# A nanobody against a phage XkdN-like protein

The target was a phage XkdN-like protein from Bacillota, possibly a single domain of it. Its site comprised two helical stretches, nearby loops and the extended C-terminal tail.

Target sequence: METPTITLKGKTYTAPPPKVKLWREVTKFKDKFGDKEQGDEEALSEMERLIAAAFNHPEITAEAIEEELDLDEFVPLFYQIASWVAEAVSRKMTELPK

Starting nanobody (VHH): QVQLQESGGGLVQPGGSLRLSCAASGFTISKHFWYWVRQAPEKGLEWVSTILGPESYTYYKDSVKGRFTVSRDNAKNTLYLQMNSLKPEDAAQYYCATNRFDDDEAKLYRGQGTQVTVSS

The two are predicted to dock like this:
């Protein structure tokens, strides 16, 4: 799966390898918000925070994402990150939990 | 009681097709991130595909892009994997899986799997 990238103010950044903490937080996000992610202001704010966490770069903050990314760019990026983290976790498992 | 039940596996010739199903109970398909993963004998798990979000965003392992299609039917609470142009390297036990936050932990859930065998 392709590594996520974000372009802010004409500069493109690539996400570093995801940490287990990011997987935990993405899982917690989905558990809390379920199907109302796009229609819930709190959910949108958390998605911004999780995108910022995924890139782990001083210039990539929730505030910068909110100001610079269109919704039609922002939402697909979040789901790309969620899938990319799931792939990374699958590669680290040698046995499935029961 | 939660359960994931895969079905639709079988024996197919190279170039053939199969459709896998994953019936979920105790889960709401639209509410979680859903994956297809596979495991060949004595190998680790390999991620195959993901479907997620209210608009059903889909992602695929590069080697299956254009051949496999993941989908879901929220009314039937069922996840699908349409597999076309099957190759011998696709032979594996296939599992549907999800992660959920339970007891302050992110946990991975999967079913028992369904076997896909591709023989010349």
């Amino acid at each position: 799966m392709e590594t996520p990238t974000i372009t802010l103010k004409g500069k493109t950044y690539t996400a570093p390898p995801p940490k287990v903490k990011l997987w935990r937080e993405v899982t917690k996000f989905k558990d809390k918000f379920g199907d109302k992610e796009q229609g819930d202001e709190e959910a949108l704010s958390e998605m911004e925070r999780l995108i910022a966490a995924a890139f782990n770069h001083p210039e990539i903050t929730a505030e910068a994402i909110e100001e610079e990314l269109d919704l039609d760019e922002f939402v697909p990026l979040f789901y790309q990150i969620a899938s990319w983290v799931a792939e990374a976790v699958s590669r680290k498992m040698t046995e499935l939990p029961k | 009681q939660v359960q994931l039940q895969e079905s639709g596996g079988g024996l197919v010739q190279p170039g053939g097709s199969l459709r896998l199903s994953c019936a979920a109970s105790g889960f709401t398909i639209s509410k979680h991130f859903w994956y297809w993963v596979r495991q060949a004998p004595e190998k680790g798990l390999e991620w195959v595909s993901t479907i997620l979000g209210p608009e059903s965003y889909t992602y695929y392992k590069d080697s299956v892009k254009g051949r496999f299609t993941v989908s879901r039917d929220n009314a039937k609470n069922t996840l699908y994997l349409q597999m076309n142009s099957l190759k011998p390297e696709d032979a594996a036990q296939y599992y549907c899986a999800t992660n959920r936050f339970d007891d302050d932990e992110a946990k991975l859930y999967r079913g028992q799997g369904t076997q896909v065998t591709v023989s010349s």

All structures and outcomes were computed from predicted interfaces, not measured. Numbering is sequential along each chain, with no antibody scheme. Each step made substitutions in the running best, which was replaced only where stated.

## The helix bearing Lys30 and Asp31

The first step combined H32N and F101T. Binder His32 had grazed target Lys30, while binder Phe101 lay across target Arg24, Thr27, Lys28 and Asp31. Predicted binding rose, and this variant became the running best. Asn32 hydrogen-bonded to target Lys30, Thr101 bonded to target Asp31 through both backbone and side chain, and binder Lys31 gained a salt bridge to target Asp35. Small polar groups probably suited this charged surface better than rings, though neither substitution was tested alone.

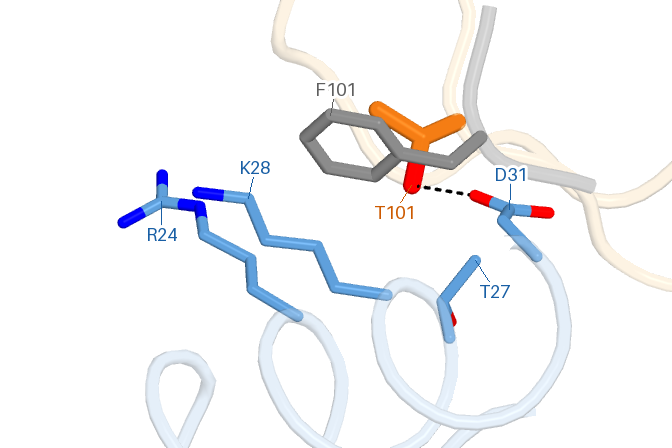
F101T beside target Arg24, Thr27, Lys28 and Asp31, with the old side chain gray, the new one orange and target residues blue. In every panel, a dashed line is a polar contact in that particular model; the text goes by what most predictions agree on, which may be fewer bonds.

## Around target Tyr79 and Trp23

Next came G53Y and Y59V. Binder Gly53 had brushed target Tyr79; binder Tyr59 rested on target Met1, Tyr79, Gln80 and Ser83 and hydrogen-bonded to the Gln80 backbone. The pair left a far weaker predicted binder, with no reliable placement on the target. Valine may have covered too little surface, or tyrosine crowded the glycine's space.

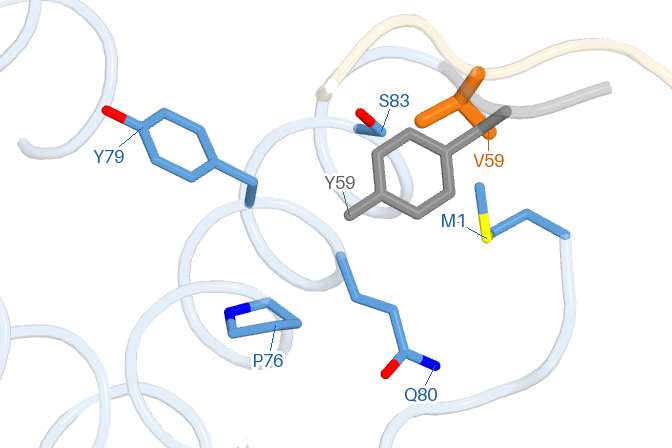
Y59V near target Met1, Tyr79, Gln80 and Ser83.

L52I, G53D and A106Y followed. Binder Leu52 had met target Tyr79 and Ser83, with Gly53 just reaching that tyrosine, and binder Ala106 sat against target Trp23, Arg24 and Thr27. The set was predicted to strongly disfavor complex formation. No dependable pose emerged; excess bulk at position 106 was one possible cause.

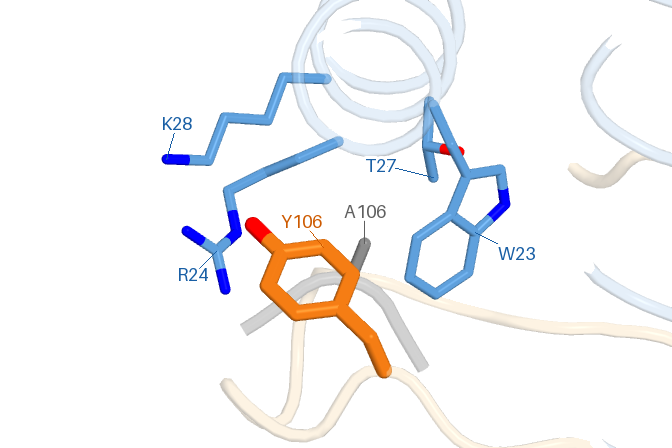
A106Y near target Trp23, Arg24 and Thr27.

## CDR3 along the helix and tail

R100L changed a binder arginine that only skimmed target Thr27, Lys30 and Asp31. Modelled binding rose, and the substitution was carried forward. Leucine touched the same residues just as lightly, and binder Lys31 lost its salt bridge, so the contacts did not explain the gain. Removing a positive charge near target Lys30 may have helped.

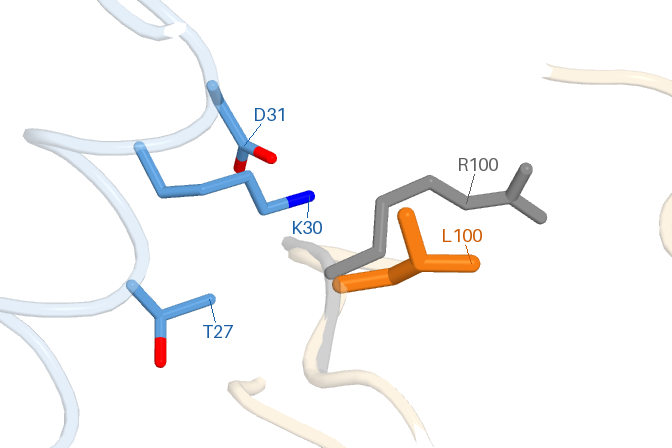
R100L beside target Thr27, Lys30 and Asp31.

L52V, N99A and L108A came together. Binder Leu52 had touched target Tyr79, and binder Leu108 target Trp23, Met93 and Leu96. Binder Asn99 lay against target Trp23 and hydrogen-bonded to Thr27 and, through its own backbone, to Lys30. The result was a much weaker binder in the prediction. Val52 kept its contact, but Ala99 lost target Thr27 and Ala108 reached only target Met93, suggesting that the alanines were too short.

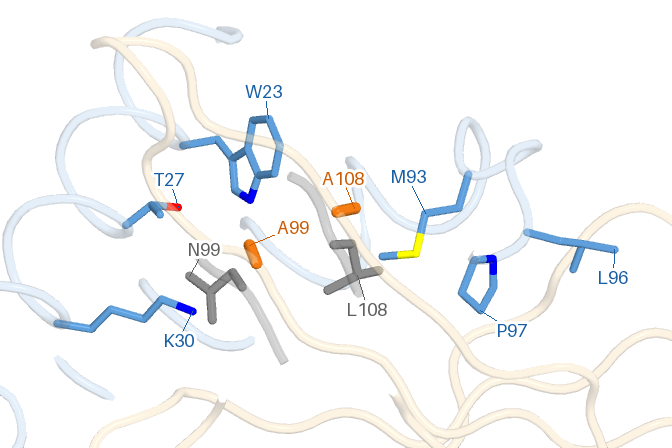
N99A and L108A among target Trp23, Thr27, Met93 and Leu96.

A106P altered the binder alanine beside target Trp23, Arg24 and Thr27, whose backbone by now hydrogen-bonded to Trp23. It likely disfavored complex formation. Proline kept those neighbours, and binder Glu105 gained a salt bridge to target Arg24, but the backbone bond vanished. Proline's constrained backbone, which lacks an amide hydrogen, was plausibly responsible.

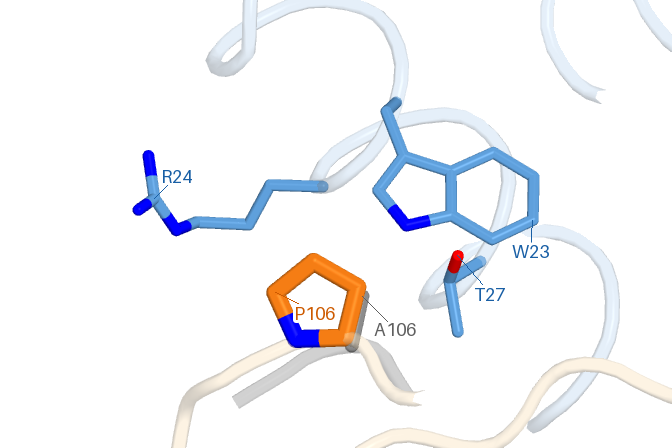
A106P against target Trp23, Arg24 and Thr27.

N99S shortened the binder asparagine that engaged target Trp23, Thr27 and Lys30. Computed binding dropped. Serine preserved both hydrogen bonds, yet binder Phe33, Pro54 and Arg110 lost touch with target Ala82, Tyr79 and Leu96, respectively. Making the same bonds with a shorter side chain may have shifted the whole nanobody.

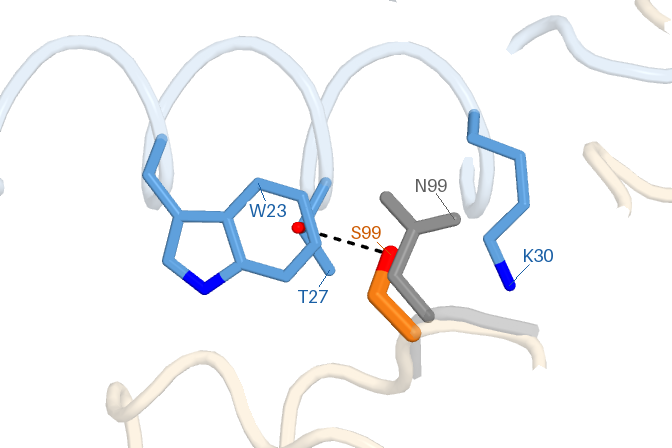
N99S beside target Trp23, Thr27 and Lys30.

Y109R replaced a binder tyrosine in glancing contact with target Pro97. It left an about equally good predicted binder and was not kept. Arginine found no lasting partner, and binder Arg110 slipped off target Leu96. Position 109 apparently contributed little.

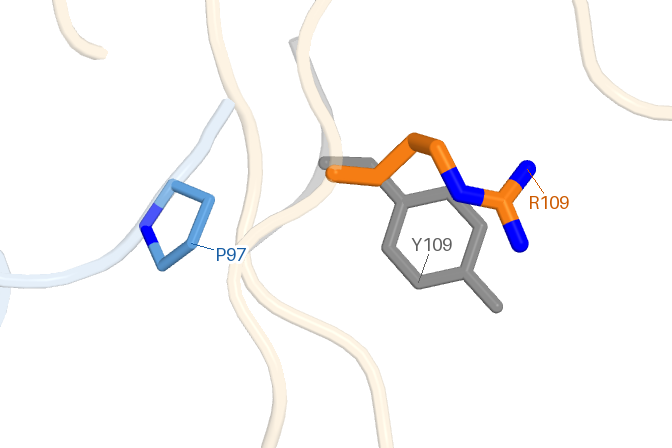
Y109R near target Pro97.

N99Y and L100D changed both the binder's hydrogen-bonding asparagine and the leucine that skimmed target Thr27, Lys30 and Asp31. Together they were predicted to disfavor complex formation severely. The binder could not be placed with confidence. Tyrosine may have been too large, and aspartate may have repelled target Asp31.

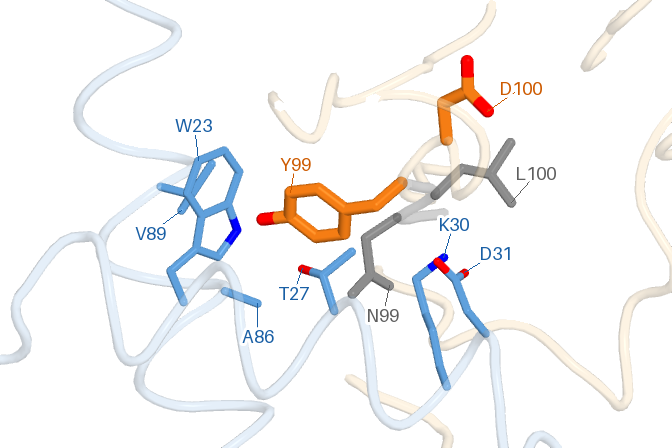
N99Y and L100D near target Trp23, Thr27, Lys30 and Asp31.

N99A was then paired with T101F, at binder positions that had hydrogen-bonded to target Thr27 and Asp31, respectively. Predicted binding fell steeply. Those bonds disappeared, as did the one from binder Asn32 to target Lys30. The restored phenylalanine regained its broad contact, and binder Asp104 added a backbone bond to target Arg24, but these seemingly could not replace the polar network.

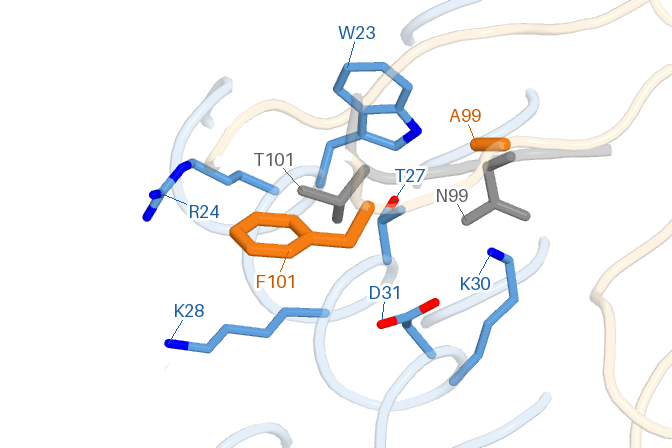
T101F and N99A along target Trp23, Arg24, Thr27, Lys30 and Asp31.

## CDR1, CDR2 and CDR3 across both helices

L52Q, Y57K and Y59T altered three binder residues surrounding target Tyr79; Tyr57 also met target Pro76, and Tyr59 target Met1, Gln80 and Ser83. They left a far weaker modelled binder. No trustworthy pose remained, perhaps because polar side chains could not reproduce the largely hydrophobic cover over this helix.

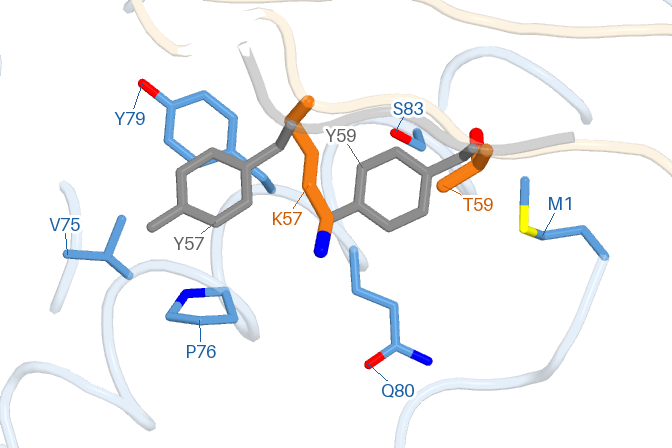
Y59T and Y57K near target Met1, Pro76, Tyr79 and Gln80.

L52A and L100T replaced two binder leucines, one against target Tyr79 and the other loosely beside target Thr27, Lys30 and Asp31. The pair likely disfavored complex formation. Ala52 still reached target Tyr79 and binder Phe33 gained target Phe78, but binder Pro54 left Tyr79 and binder Asn32 lost its hydrogen bond. The leucines may have helped position their neighbours.

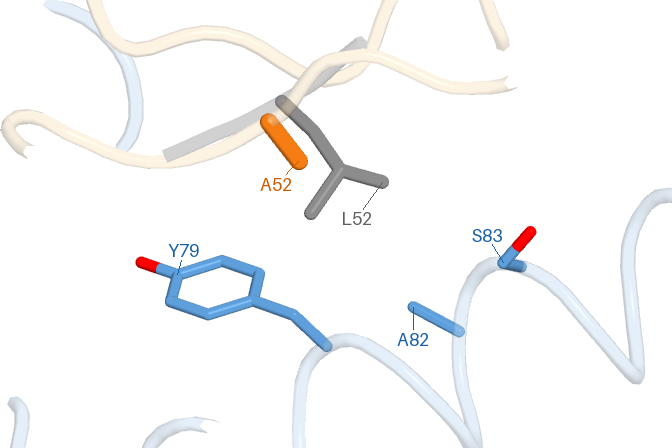
L52A beside target Tyr79, Ala82 and Ser83.

Y35K, P54A and Y59K changed binder residues resting, respectively, on target Ala86, on Tyr79, and on the patch around Gln80. Computed binding dropped sharply, and the complex had no well-defined arrangement. Partly burying two lysines where aromatic rings had sat was a plausible cost.

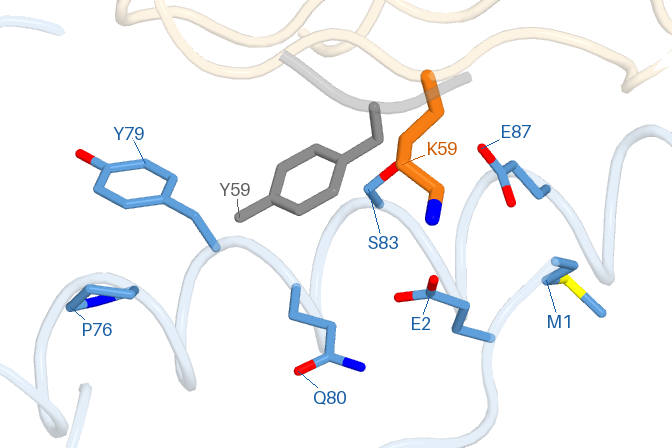
Y59K near target Met1, Tyr79, Gln80 and Ser83.

F33E accompanied A106F. Binder Phe33 had bridged the helices through target Val26, Lys30, Tyr79 and Ala82, while binder Ala106 nestled by target Trp23. The variant was predicted to be a much weaker binder and lacked a reliable pose. A charge in the mostly nonpolar groove, or a ring in the alanine's space, could have accounted for this.

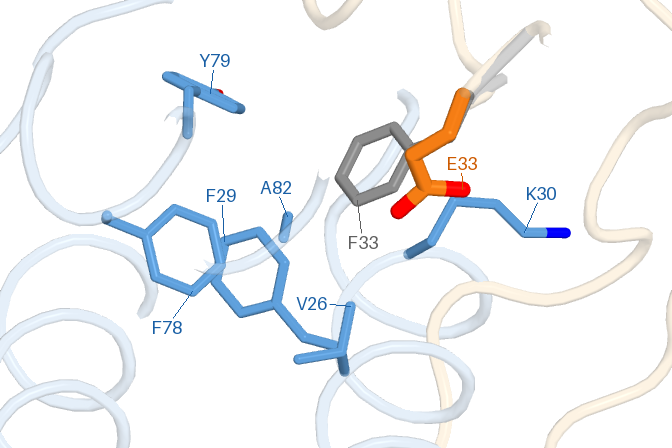
F33E, with the variant laid onto the earlier design's pose, among target Val26, Lys30, Tyr79 and Ala82.

L52N and A106I revisited the binder's contacts with target Tyr79 and with Trp23, Arg24 and Thr27. In the model they heavily disfavored complex formation, and the binder's position became uncertain. Every larger residue tried at 106 had accompanied a loss, consistent with tight space, although only proline was tested alone.

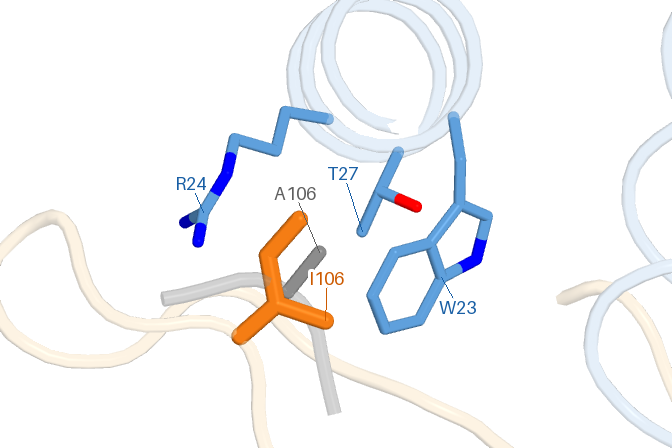
A106I against target Trp23, Arg24 and Thr27.

N32R replaced the binder asparagine hydrogen-bonded to target Lys30. Predicted binding plunged, leaving no credible pose. Arginine probably brought both excess length and like charge to the lysine.

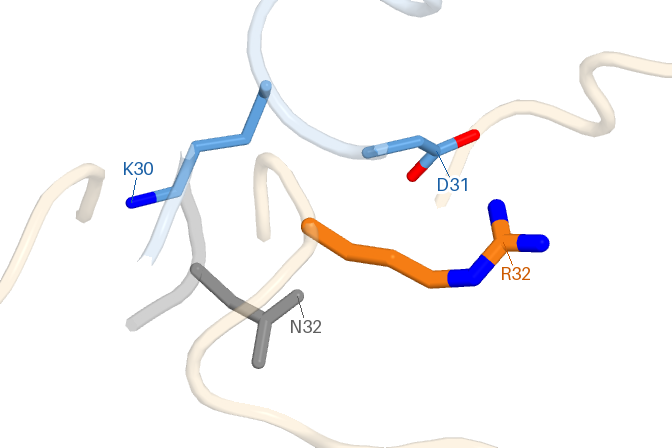
N32R beside target Lys30 and Asp31.

W34M, S56G and Y59F were made together. Binder Trp34 and Ser56 had no persistent target contact, whereas Tyr59 covered target Met1, Tyr79, Gln80 and Ser83. The set left a stronger predicted binder, which became the running best. Phe59 kept all those neighbours without the hydrogen bond to Gln80, suggesting that the ring mattered more than its hydroxyl. The contacts did not explain the gain, and no single substitution could be credited.

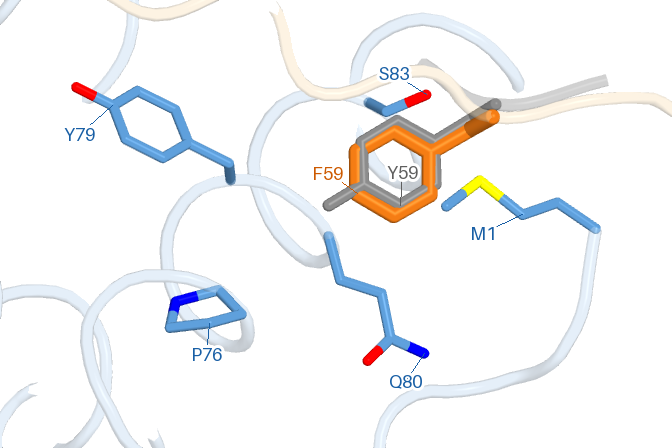
Y59F against target Met1, Tyr79, Gln80 and Ser83.

L52F and Y57V changed binder Leu52, on target Tyr79, and binder Tyr57, on target Val75, Pro76 and Tyr79. They were predicted to strongly disfavor complex formation. Phe52 reached additionally to target Phe29, Lys30 and Gly34, but Val57 held only Tyr79, and binder Lys31, Pro54 and Tyr109 lost contacts. The larger ring may have displaced the binder while valine left part of the helix uncovered.

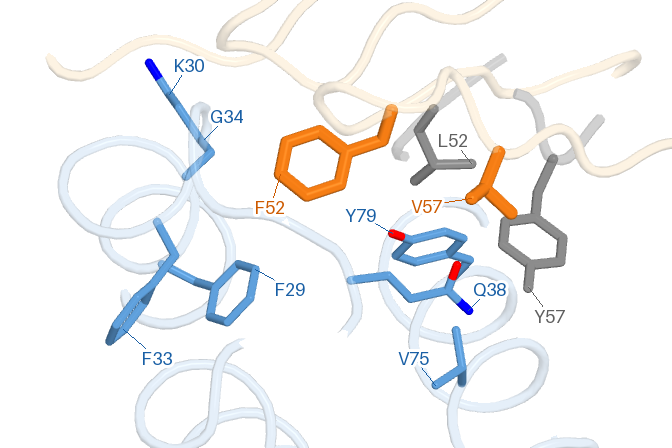
L52F and Y57V among target Phe29, Lys30, Gly34, Val75 and Tyr79.

## The interface as a whole

The best design overall carried H32N, W34M, S56G, Y59F, R100L and F101T. Its predicted binding was far better than that of the start, and its interface was modelled with confidence.

Final sequence: QVQLQESGGGLVQPGGSLRLSCAASGFTISKNFMYWVRQAPEKGLEWVSTILGPEGYTFYKDSVKGRFTVSRDNAKNTLYLQMNSLKPEDAAQYYCATNLTDDDEAKLYRGQGTQVTVSS

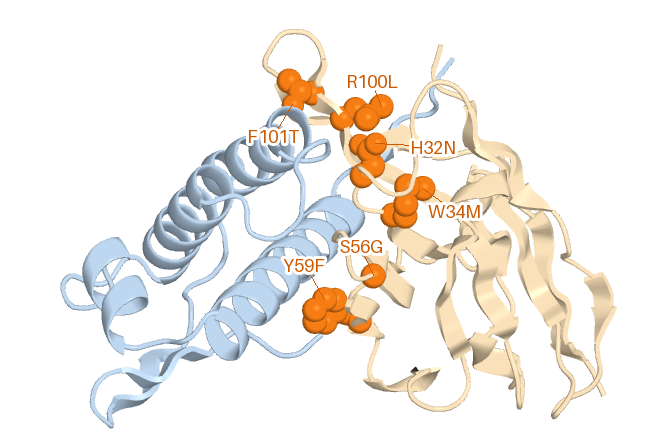
The whole final complex, with the target pale blue, the binder pale orange and side chains that differ from the start as orange spheres.

Against the target's charged helix, the predictions favored compact, neutral hydrogen-bonding residues: binder Asn32 for target Lys30, Asn99 for Thr27 and Thr101 for Asp31. Leucine was preferred to arginine at binder position 100, and alanine at 106 fitted beside target Trp23.

Around target Tyr79, they favored designs that kept a hydrophobic, largely aromatic cover, with binder Phe33 between the helices, Tyr35 on target Ala86, a medium-sized leucine at 52 and rings at 57 and 59. Binder residues 107 to 110 followed the target's tail, with Leu108 supplying nonpolar contact, a salt bridge and backbone bonds holding target Glu95, and position 109 tolerating arginine.

The predictions disfavored arginine at binder position 32, serine at 99 and proline at 106. On the less direct evidence of combined substitutions, they also argued against bulk at 53, 99, 101 or 106, and against trading the aromatic rings for small or charged side chains.